# Reading a nanobody interface with a DUF4926 protein

The surface this nanobody covers is a patch of beta strands, bordered by a charged loop and a short helix. It belongs to a DUF4926 domain-containing protein from Ferruginibacter, of which the sequence shown may be a single domain.

Target sequence: MKYSTGQIVTLLNTEYKPAGRAVICRYEKNSHKYEVDFIYPDREKADKITVPEERLILVSDYVHS

Starting nanobody: EVQLLESGGGLVQPGGSLRLSCAASGRTSSIVYMAWFRQAPGKERELVSEIFNLGNINYADSVKGRFTISRDNSKNTLYLQMNSLKPEDTAVYYCNAITYYGGSAYQYWGQGTLVTVSS

Backbone model:
């Protein structure tokens, strides 16, 4: 698996632009997707979503410009 | 639950230094990420520096070489040493933490501490 439980990554939106931080929860073998907790800027509790690996990038790969 | 309390802000002249502290309390063993953000009037909140549970650190380009983030895990306290301060560093500085506990992530913010850099 490319990502580990508890790892912080950047989530890409459906246009493949950075949407924010997420925490890796688990890999879903049957769907070949990651369940992540997406961190909203002004919320305490994250929202669980399931996304394909392609919508995740390492924080160190986050483009600064 | 985690509570964050910032301190160390104040008024300082250009070229001066300040050290910010963020004391974390509560379920601190679940923290996997801490950061400093800042927000100047009329601007969006921006990341200043961040530290991950494995110890890797990032800085915003505007503060590299001037600011140093550190964490004392025995005291559950995050620090930001700010040197060579400029008027552009004037902002409210916020402590941010992310926890991972019971299969879920949670985010926490402090109330902020004001830094004013003015002659």
């Amino acid at each position: 698996m490319k990502y580990s439980t508890g790892q912080i990554v950047t989530l890409l939106n459906t246009e493949y632009k950075p949407a924010g931080r997420a925490v890796i929860c688990r890999y879903e073998k049957n769907s070949h997707k990651y369940e992540v907790d997406f961190i909203y800027p002004d919320r305490e509790k994250a929202d669980k979503i399931t996304v394909p690996e392609e919508r995740l990038i390492l924080v160190s790969d986050y483009v600064h410009s | 639950e985690v509570q964050l309390l910032e301190s160390g802000g104040g008024l300082v002249q250009p070229g001066g230094s300040l050290r910010l502290s963020c004391a974390a309390s509560g379920r601190t063993s679940s923290i996997v990420y801490m950061a400093w953000f800042r927000q100047a009037p009329g601007k969006e909140r921006e990341l200043v520096s961040e530290i991950f549970n494995l110890g890797n650190i990032n800085y915003a380009d505007s503060v590299k070489g001037r600011f140093t983030i550190s964490r004392d895990n025995s005291k559950n306290t995050l620090y930001l040493q700010m040197n060579s301060l400029k008027p552009e560093d004037t902002a409210v500085y916020y402590c941010n933490a992310i926890t991972y506990y019971g299969g879920s992530a949670y985010q926490y913010w402090g109330q902020g501490t004001l830094v004013t850099v003015s002659s």

All structures and binding changes here are computational predictions, not observations. Numbering runs sequentially along each chain and follows no antibody scheme.

Of the binder's three recognition loops, CDR1 and CDR2 initially meet the target around Ile8 and Val59, while CDR3 stretches across the strands to the target loop running from Ile39 to Ala46. Each design edits the binder of the running best and is compared with it.

## Design 1: Y33E, E50D, S104Y

Problem: Binder Tyr33 (CDR1) rests against target Ile8, Glu50 (CDR2) grazes target Val59, and Ser104 (CDR3) hydrogen-bonds to target Lys48. If we make Y33E, E50D and S104Y, do we lose affinity?

Solution: Yes, predicted affinity falls, so the starting design stays. Glu33 keeps Ile8 and forms a salt bridge with target Arg21, Asp50 still grazes Val59, and Tyr104 lies against target Lys45 and Lys48. Binder Phe37 gains Arg21, while Tyr100 loses target Gly6. No single edit can be blamed.

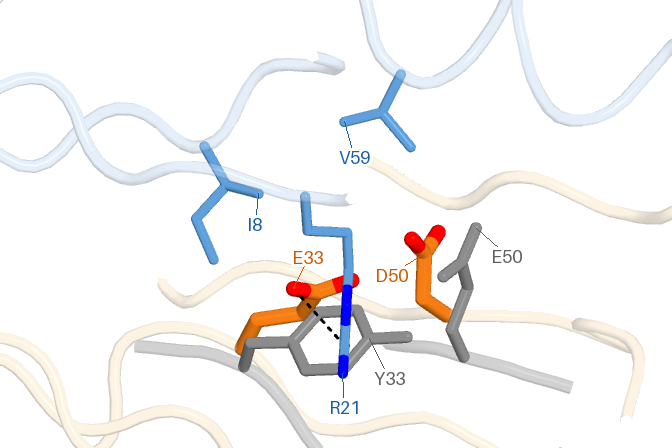
Y33E and E50D near target Ile8, Arg21 and Val59, with old side chains gray, new ones orange and target residues blue. In every panel, a dashed line is a polar contact in that particular model; the text goes by what most predictions agree on, which may be fewer bonds.

## Design 2: S104T

Problem: Binder Ser104 hydrogen-bonds to target Lys48. What happens to binding when the binder carries S104T?

Solution: Predicted binding improves, and this becomes the running best. Thr104 gives up that bond and settles against target Lys45. Its extra methyl group may suit the hydrocarbon stem of the lysine.

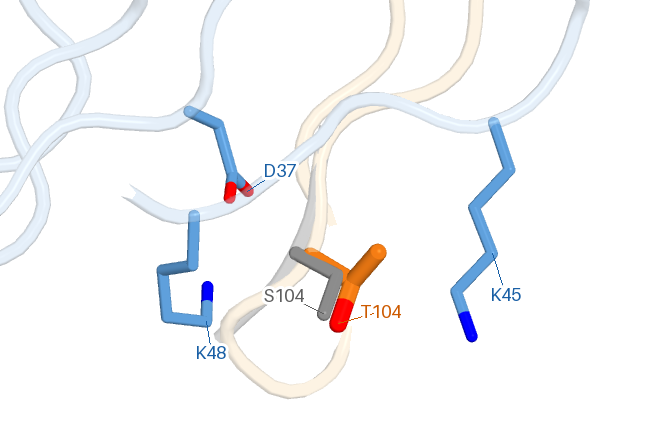
S104T with target Asp37, Lys45 and Lys48.

## Design 3: Y33I

Problem: Binder Tyr33 leans on target Ile8. Choose one label for Y33I: beneficial, detrimental or neutral.

Solution: Strongly detrimental, by prediction, and the edit is dropped. The model finds no reliable placement for the binder, so new contacts cannot be read. A short, branched side chain may be unable to replace the broad ring.

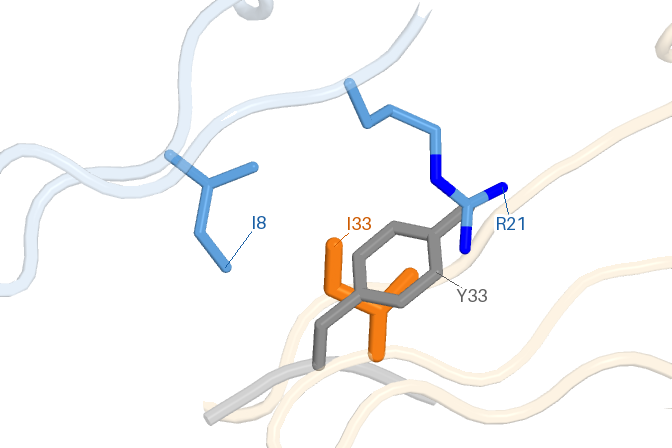
Y33I with target Ile8 and Arg21.

## Design 4: Y108H

Problem: Binder Tyr108, in CDR3, lies against target Glu44. Is the Y108H variant a stronger or weaker binder than the running best?

Solution: Neither: it is predicted to be about on par, and Tyr108 stays. His108 makes no lasting contact with the target, which suggests that this contact with Glu44 contributes little.

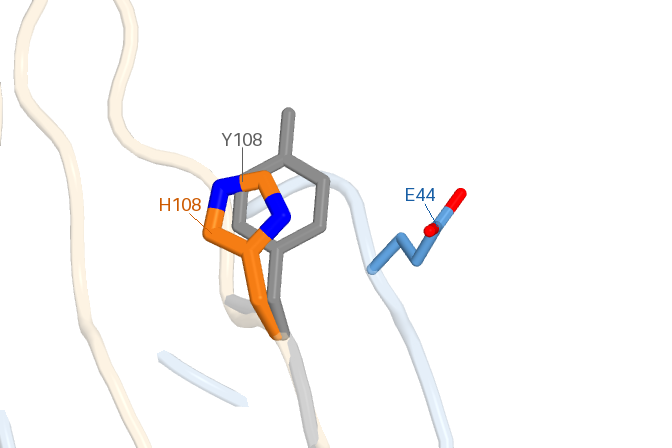
Y108H with target Glu44.

## Design 5: V32F

Problem: Binder Val32, in CDR1, only brushes target Gly6 and Ile8 in the running best. True or false: the V32F variant would outperform it.

Solution: False, the two are predicted to roughly tie, and Val32 stays. Phe32 covers target Ile8 and Val23, and binder Phe37 gains target Arg21. However, binder Phe52, Ile98 and Tyr100 lose target Val59, Ile8 and Thr5, respectively. The gains and losses plausibly cancel.

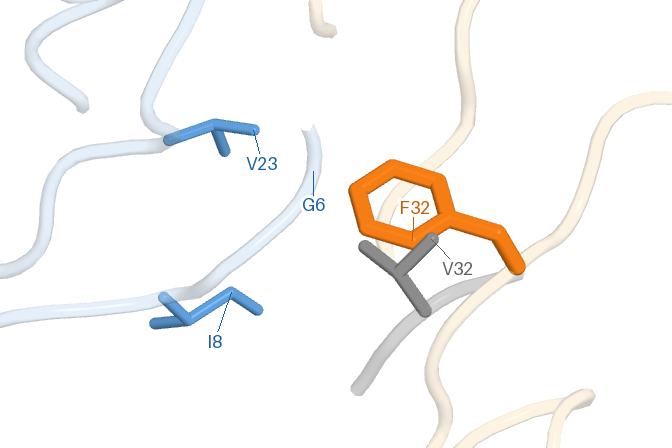
V32F with target Gly6, Ile8 and Val23.

## Design 6: T104K

Problem: Binder Thr104 sits against target Lys45. How does T104K affect recognition of the target?

Solution: Predicted recognition suffers badly, so Thr104 stays. No dependable binding arrangement emerges. A likely cause is repulsion between the added positive charge and target Lys45 and Lys48.

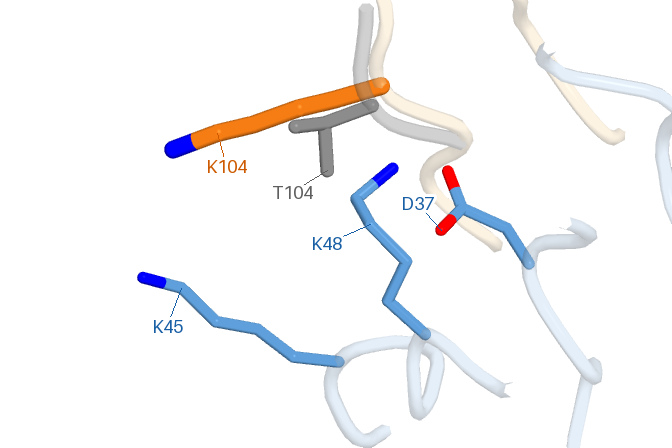
T104K with target Asp37, Lys45 and Lys48.

## Design 7: N58R

Problem: Binder Asn58, in CDR2, skims target Val59, Ser60 and Asp61. If we make N58R, do we lose affinity?

Solution: No, predicted affinity is about the same, and the edit is not kept. Arg58 hydrogen-bonds to the backbone of Val59 and lies along target Val59, Ser60 and Val63. Immobilising a long, flexible side chain may cost as much as these contacts provide.

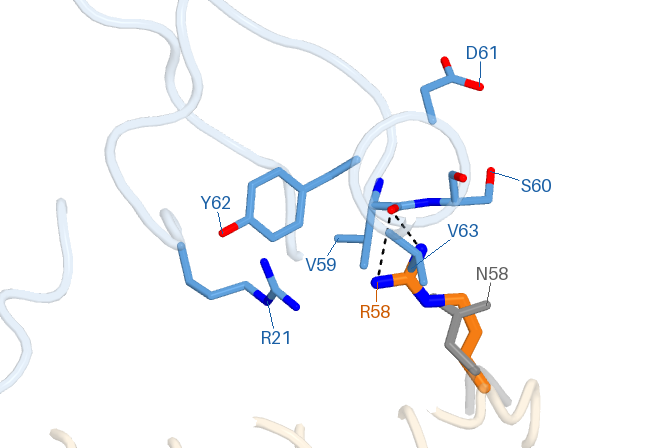
N58R with target Arg21 and the stretch from Val59 to Val63.

## Design 8: V32I, Y101R, Y108F

Problem: Binder Val32 brushes target Gly6 and Ile8, Tyr101 in CDR3 has no persistent partner, and Tyr108 meets target Glu44. What happens to binding with V32I, Y101R and Y108F?

Solution: Predicted binding improves, and all three edits enter the running best. Ile32 nestles against target Ile8 and Val23, Arg101 remains unengaged, and Phe108 keeps Glu44. Binder Ile98 loses Ile8. Better hydrophobic packing at position 32 is a possible reason, but the edits' effects cannot be separated.

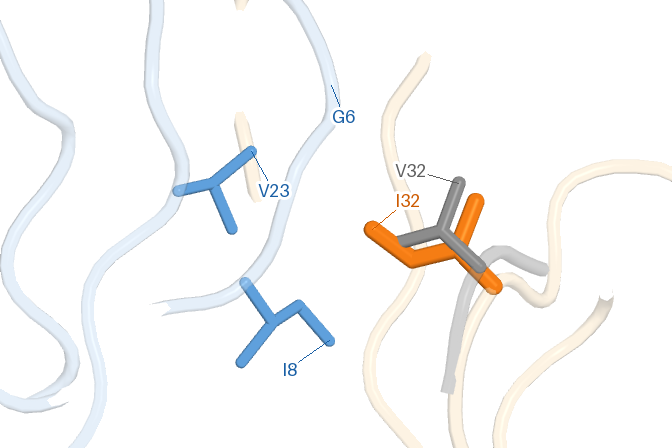
V32I with target Gly6, Ile8 and Val23.

## Design 9: L54G

Problem: Binder Leu54, in CDR2, makes no consistent target contact. Is L54G beneficial, detrimental or neutral?

Solution: Neutral in the prediction, and Leu54 stays. Gly54 also stays clear of the target, so removing the side chain probably takes nothing from the interface.

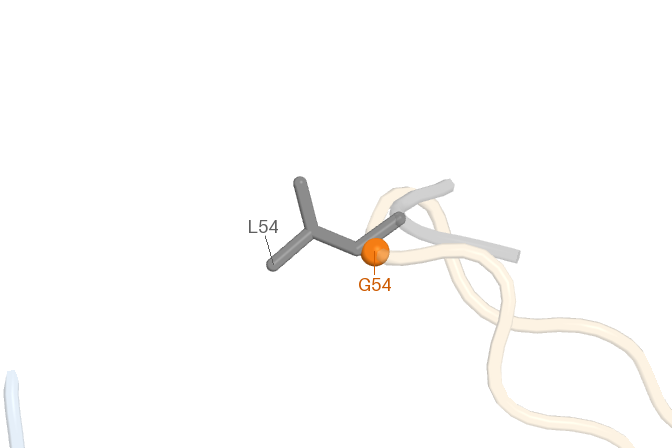
L54G, with no target residue near enough to draw.

## Design 10: A105N

Problem: Binder Ala105, in CDR3, tucks against target Val23 and Asp37, and its backbone hydrogen-bonds to Asp37 and the backbone of target Ala46. Is the A105N variant stronger or weaker than the running best?

Solution: Much weaker, by prediction, so Ala105 stays. Asn105 keeps those contacts, but binder Ile32 loses target Ile8 and Val23, and Glu50 loses a salt bridge to target Arg21. That arginine instead meets binder Phe37 and hydrogen-bonds to Asn96 and Gln107. The larger, polar side chain may fit poorly and shift the rest of the interface.

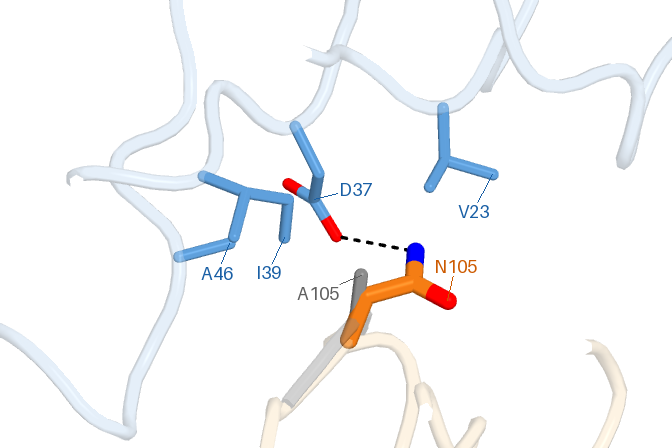
A105N with target Val23, Asp37, Ile39 and Ala46.

## Design 11: I98V, Y100F, F108L

Problem: In CDR3, binder Ile98 touches target Ile39, Tyr100 covers target Thr5, Gly6 and Val23, and Phe108 meets target Glu44. True or false: I98V, Y100F and F108L together would outperform the running best.

Solution: False, the variant is predicted to underperform by a wide margin and is set aside. Val98 keeps Ile39, Phe100 keeps its partners and adds target Cys25, and Leu108 only grazes Glu44. Each edit trims a side chain, but the contacts do not explain so large a drop.

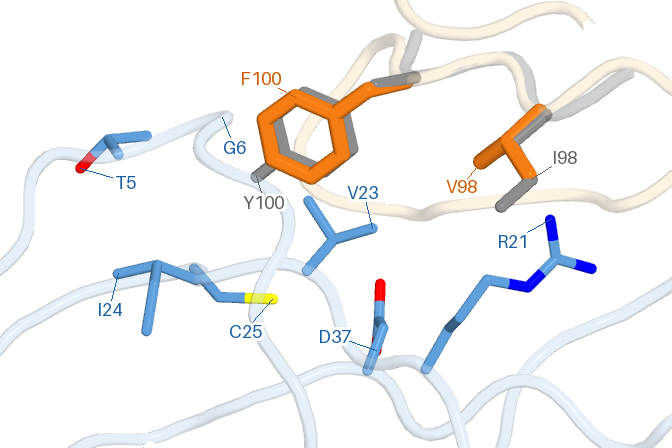
Y100F and I98V with target Thr5, Gly6, Arg21, Val23, Ile24, Cys25 and Asp37.

## Design 12: F52T

Problem: Binder Phe52, in CDR2, presses against target Ile8 and Val59. What does F52T do to recognition of the target?

Solution: Predicted recognition improves, making this the running best. Thr52 keeps both partners. Binder Tyr33 gains target Arg21, Glu50 gains Val59, and Ile98 regains Ile8, though Ile32 loses it. The smaller side chain may let its neighbours settle closer to the target.

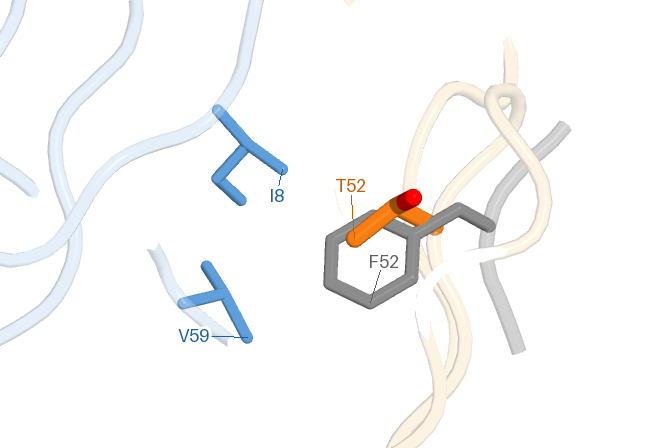
F52T with target Ile8 and Val59.

## Design 13: L54V, N58H, I98F

Problem: Binder Leu54 has no regular partner, Asn58 now touches target Val63, and Ile98 contacts target Ile8 and Ile39. If we make L54V, N58H and I98F, do we lose affinity?

Solution: Yes, predicted affinity falls sharply, and none of the edits is kept. Val54 remains unengaged, His58 meets target Tyr62, and Phe98 adds target Arg21 to the old partners. Binder Ile32 regains Ile8. Crowding by the ring at position 98 is conceivable, but no edit is tested alone.

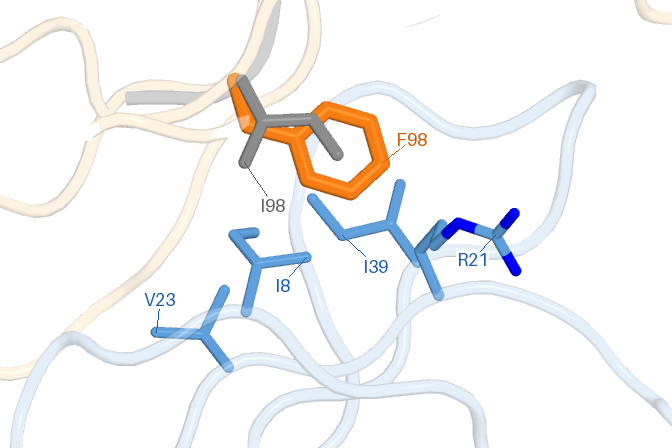
I98F with target Ile8, Arg21, Val23 and Ile39.

## Design 14: T104S

Problem: Binder Thr104 rests on target Lys45. What happens to binding when T104S restores the original serine?

Solution: Predicted binding stays roughly level, and Thr104 is retained. Ser104 only skims target Asp37, Lys45 and Lys48, and binder Ile98 loses target Ile8. Threonine's advantage in Design 2 may therefore depend on the surrounding sequence, which has since changed.

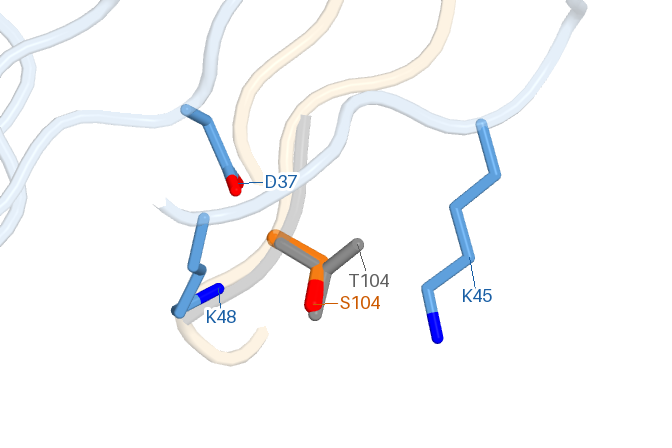
T104S with target Asp37, Lys45 and Lys48.

## Design 15: S29F

Problem: Binder Ser29, in CDR1, has no stable contact with the target. Choose a label for S29F: beneficial, detrimental or neutral.

Solution: The predicted effect is neutral, and Ser29 stays. Phe29 finds no partner either, probably because the position is too distant for even a large ring to help.

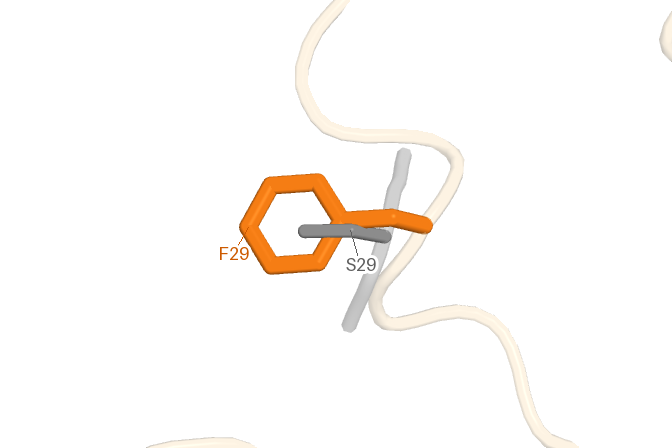
S29F, with no target residue within drawing range.

## Design 16: G102R

Problem: Binder Gly102, in CDR3, does not consistently touch the target. Is the G102R variant stronger or weaker than the running best?

Solution: Neither: predicted binding is comparable, and Gly102 stays. Arg102 forms no lasting contact and presumably points into solvent, where its charge matters little.

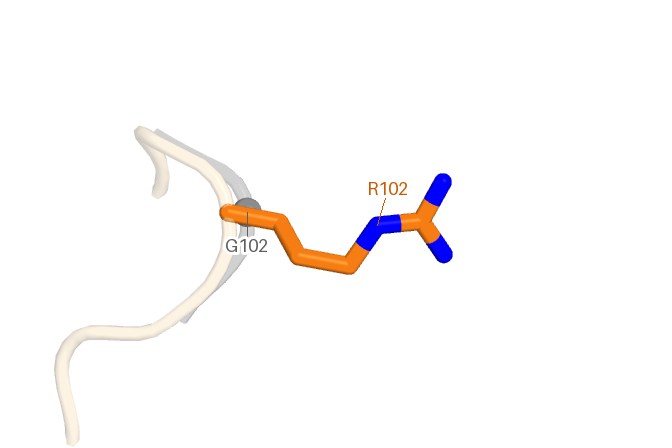
G102R, with no target residue close enough to show.

## Design 17: A105D

Problem: Binder Ala105 fits against target Val23 and Asp37, with backbone hydrogen bonds to Asp37 and Ala46. True or false: the A105D variant would outperform the running best.

Solution: False, it is predicted to underperform and is not kept. The binder docks differently. Asp105 now touches target Pro18, Ala19, Gly20 and Tyr62, hydrogen-bonds to the backbones of Pro18 and Gly20, and forms a salt bridge with target Arg21. Extra bulk, together with repulsion from Asp37, probably disfavors the original site.

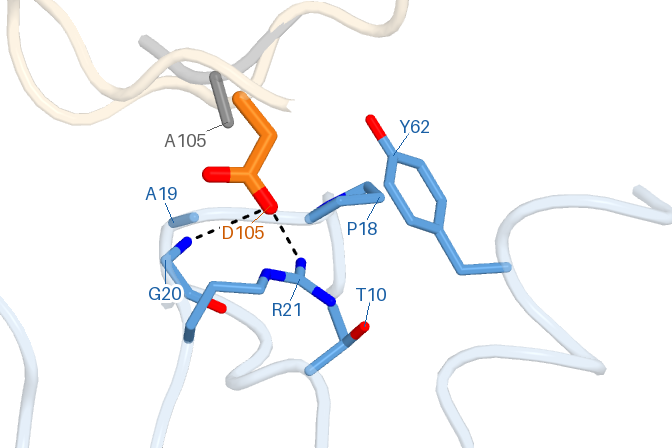
A105D with target Thr10, Pro18, Ala19, Gly20, Arg21 and Tyr62, the old binder overlaid on the new pose.

## The overall best and what the target wants

Design 12 is the overall best, carrying V32I, F52T, Y101R, S104T and Y108F. It is predicted to bind far better than the start, and its interface is modelled with confidence.

Final nanobody: EVQLLESGGGLVQPGGSLRLSCAASGRTSSIIYMAWFRQAPGKERELVSEITNLGNINYADSVKGRFTISRDNSKNTLYLQMNSLKPEDTAVYYCNAITYRGGTAYQFWGQGTLVTVSS

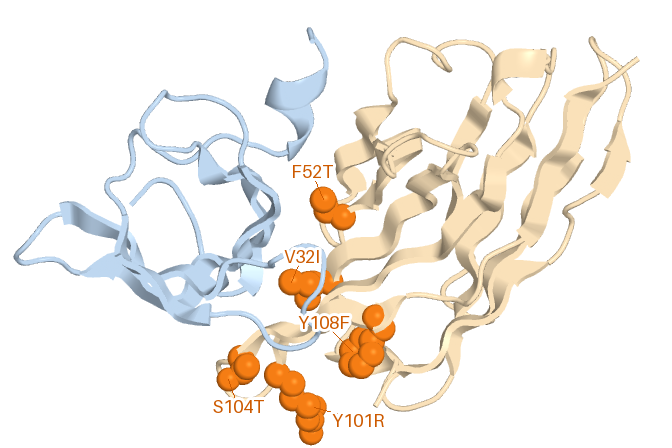
The whole final complex, with the target pale blue, the binder pale orange and side chains that differ from the start as orange spheres.

The predictions favor a closely fitted CDR3. Binder Ala105 sits against target Val23 and Asp37, where both larger, polar replacements fare worse. Gln107 hydrogen-bonds to the backbone of target Tyr40, Pro41, Arg43 and Glu44, the Gly103 backbone bonds to target Lys48, and Tyr106 lies against Glu44 and Lys45, though these binder positions are never varied. Position 104 suits a small, uncharged hydroxyl side chain beside the target's lysines.

Over the hydrophobic patch of target Ile8, Val23, Ile39 and Val59, the predictions favor tyrosine at binder position 33 and compact threonine at 52, with Glu50 pairing with target Arg21 alongside. Ile32, Ile98 and Tyr100 complete the cover, although the case for each rests on combined edits. Single edits at binder positions 29, 54, 58, 102 and 108 make little predicted difference.

The predictions argue against enlarging Ala105, placing lysine at 104, or exchanging the ring of Tyr33 for isoleucine. They also caution against judging an edit by its new contacts alone, since a local gain can come with losses elsewhere.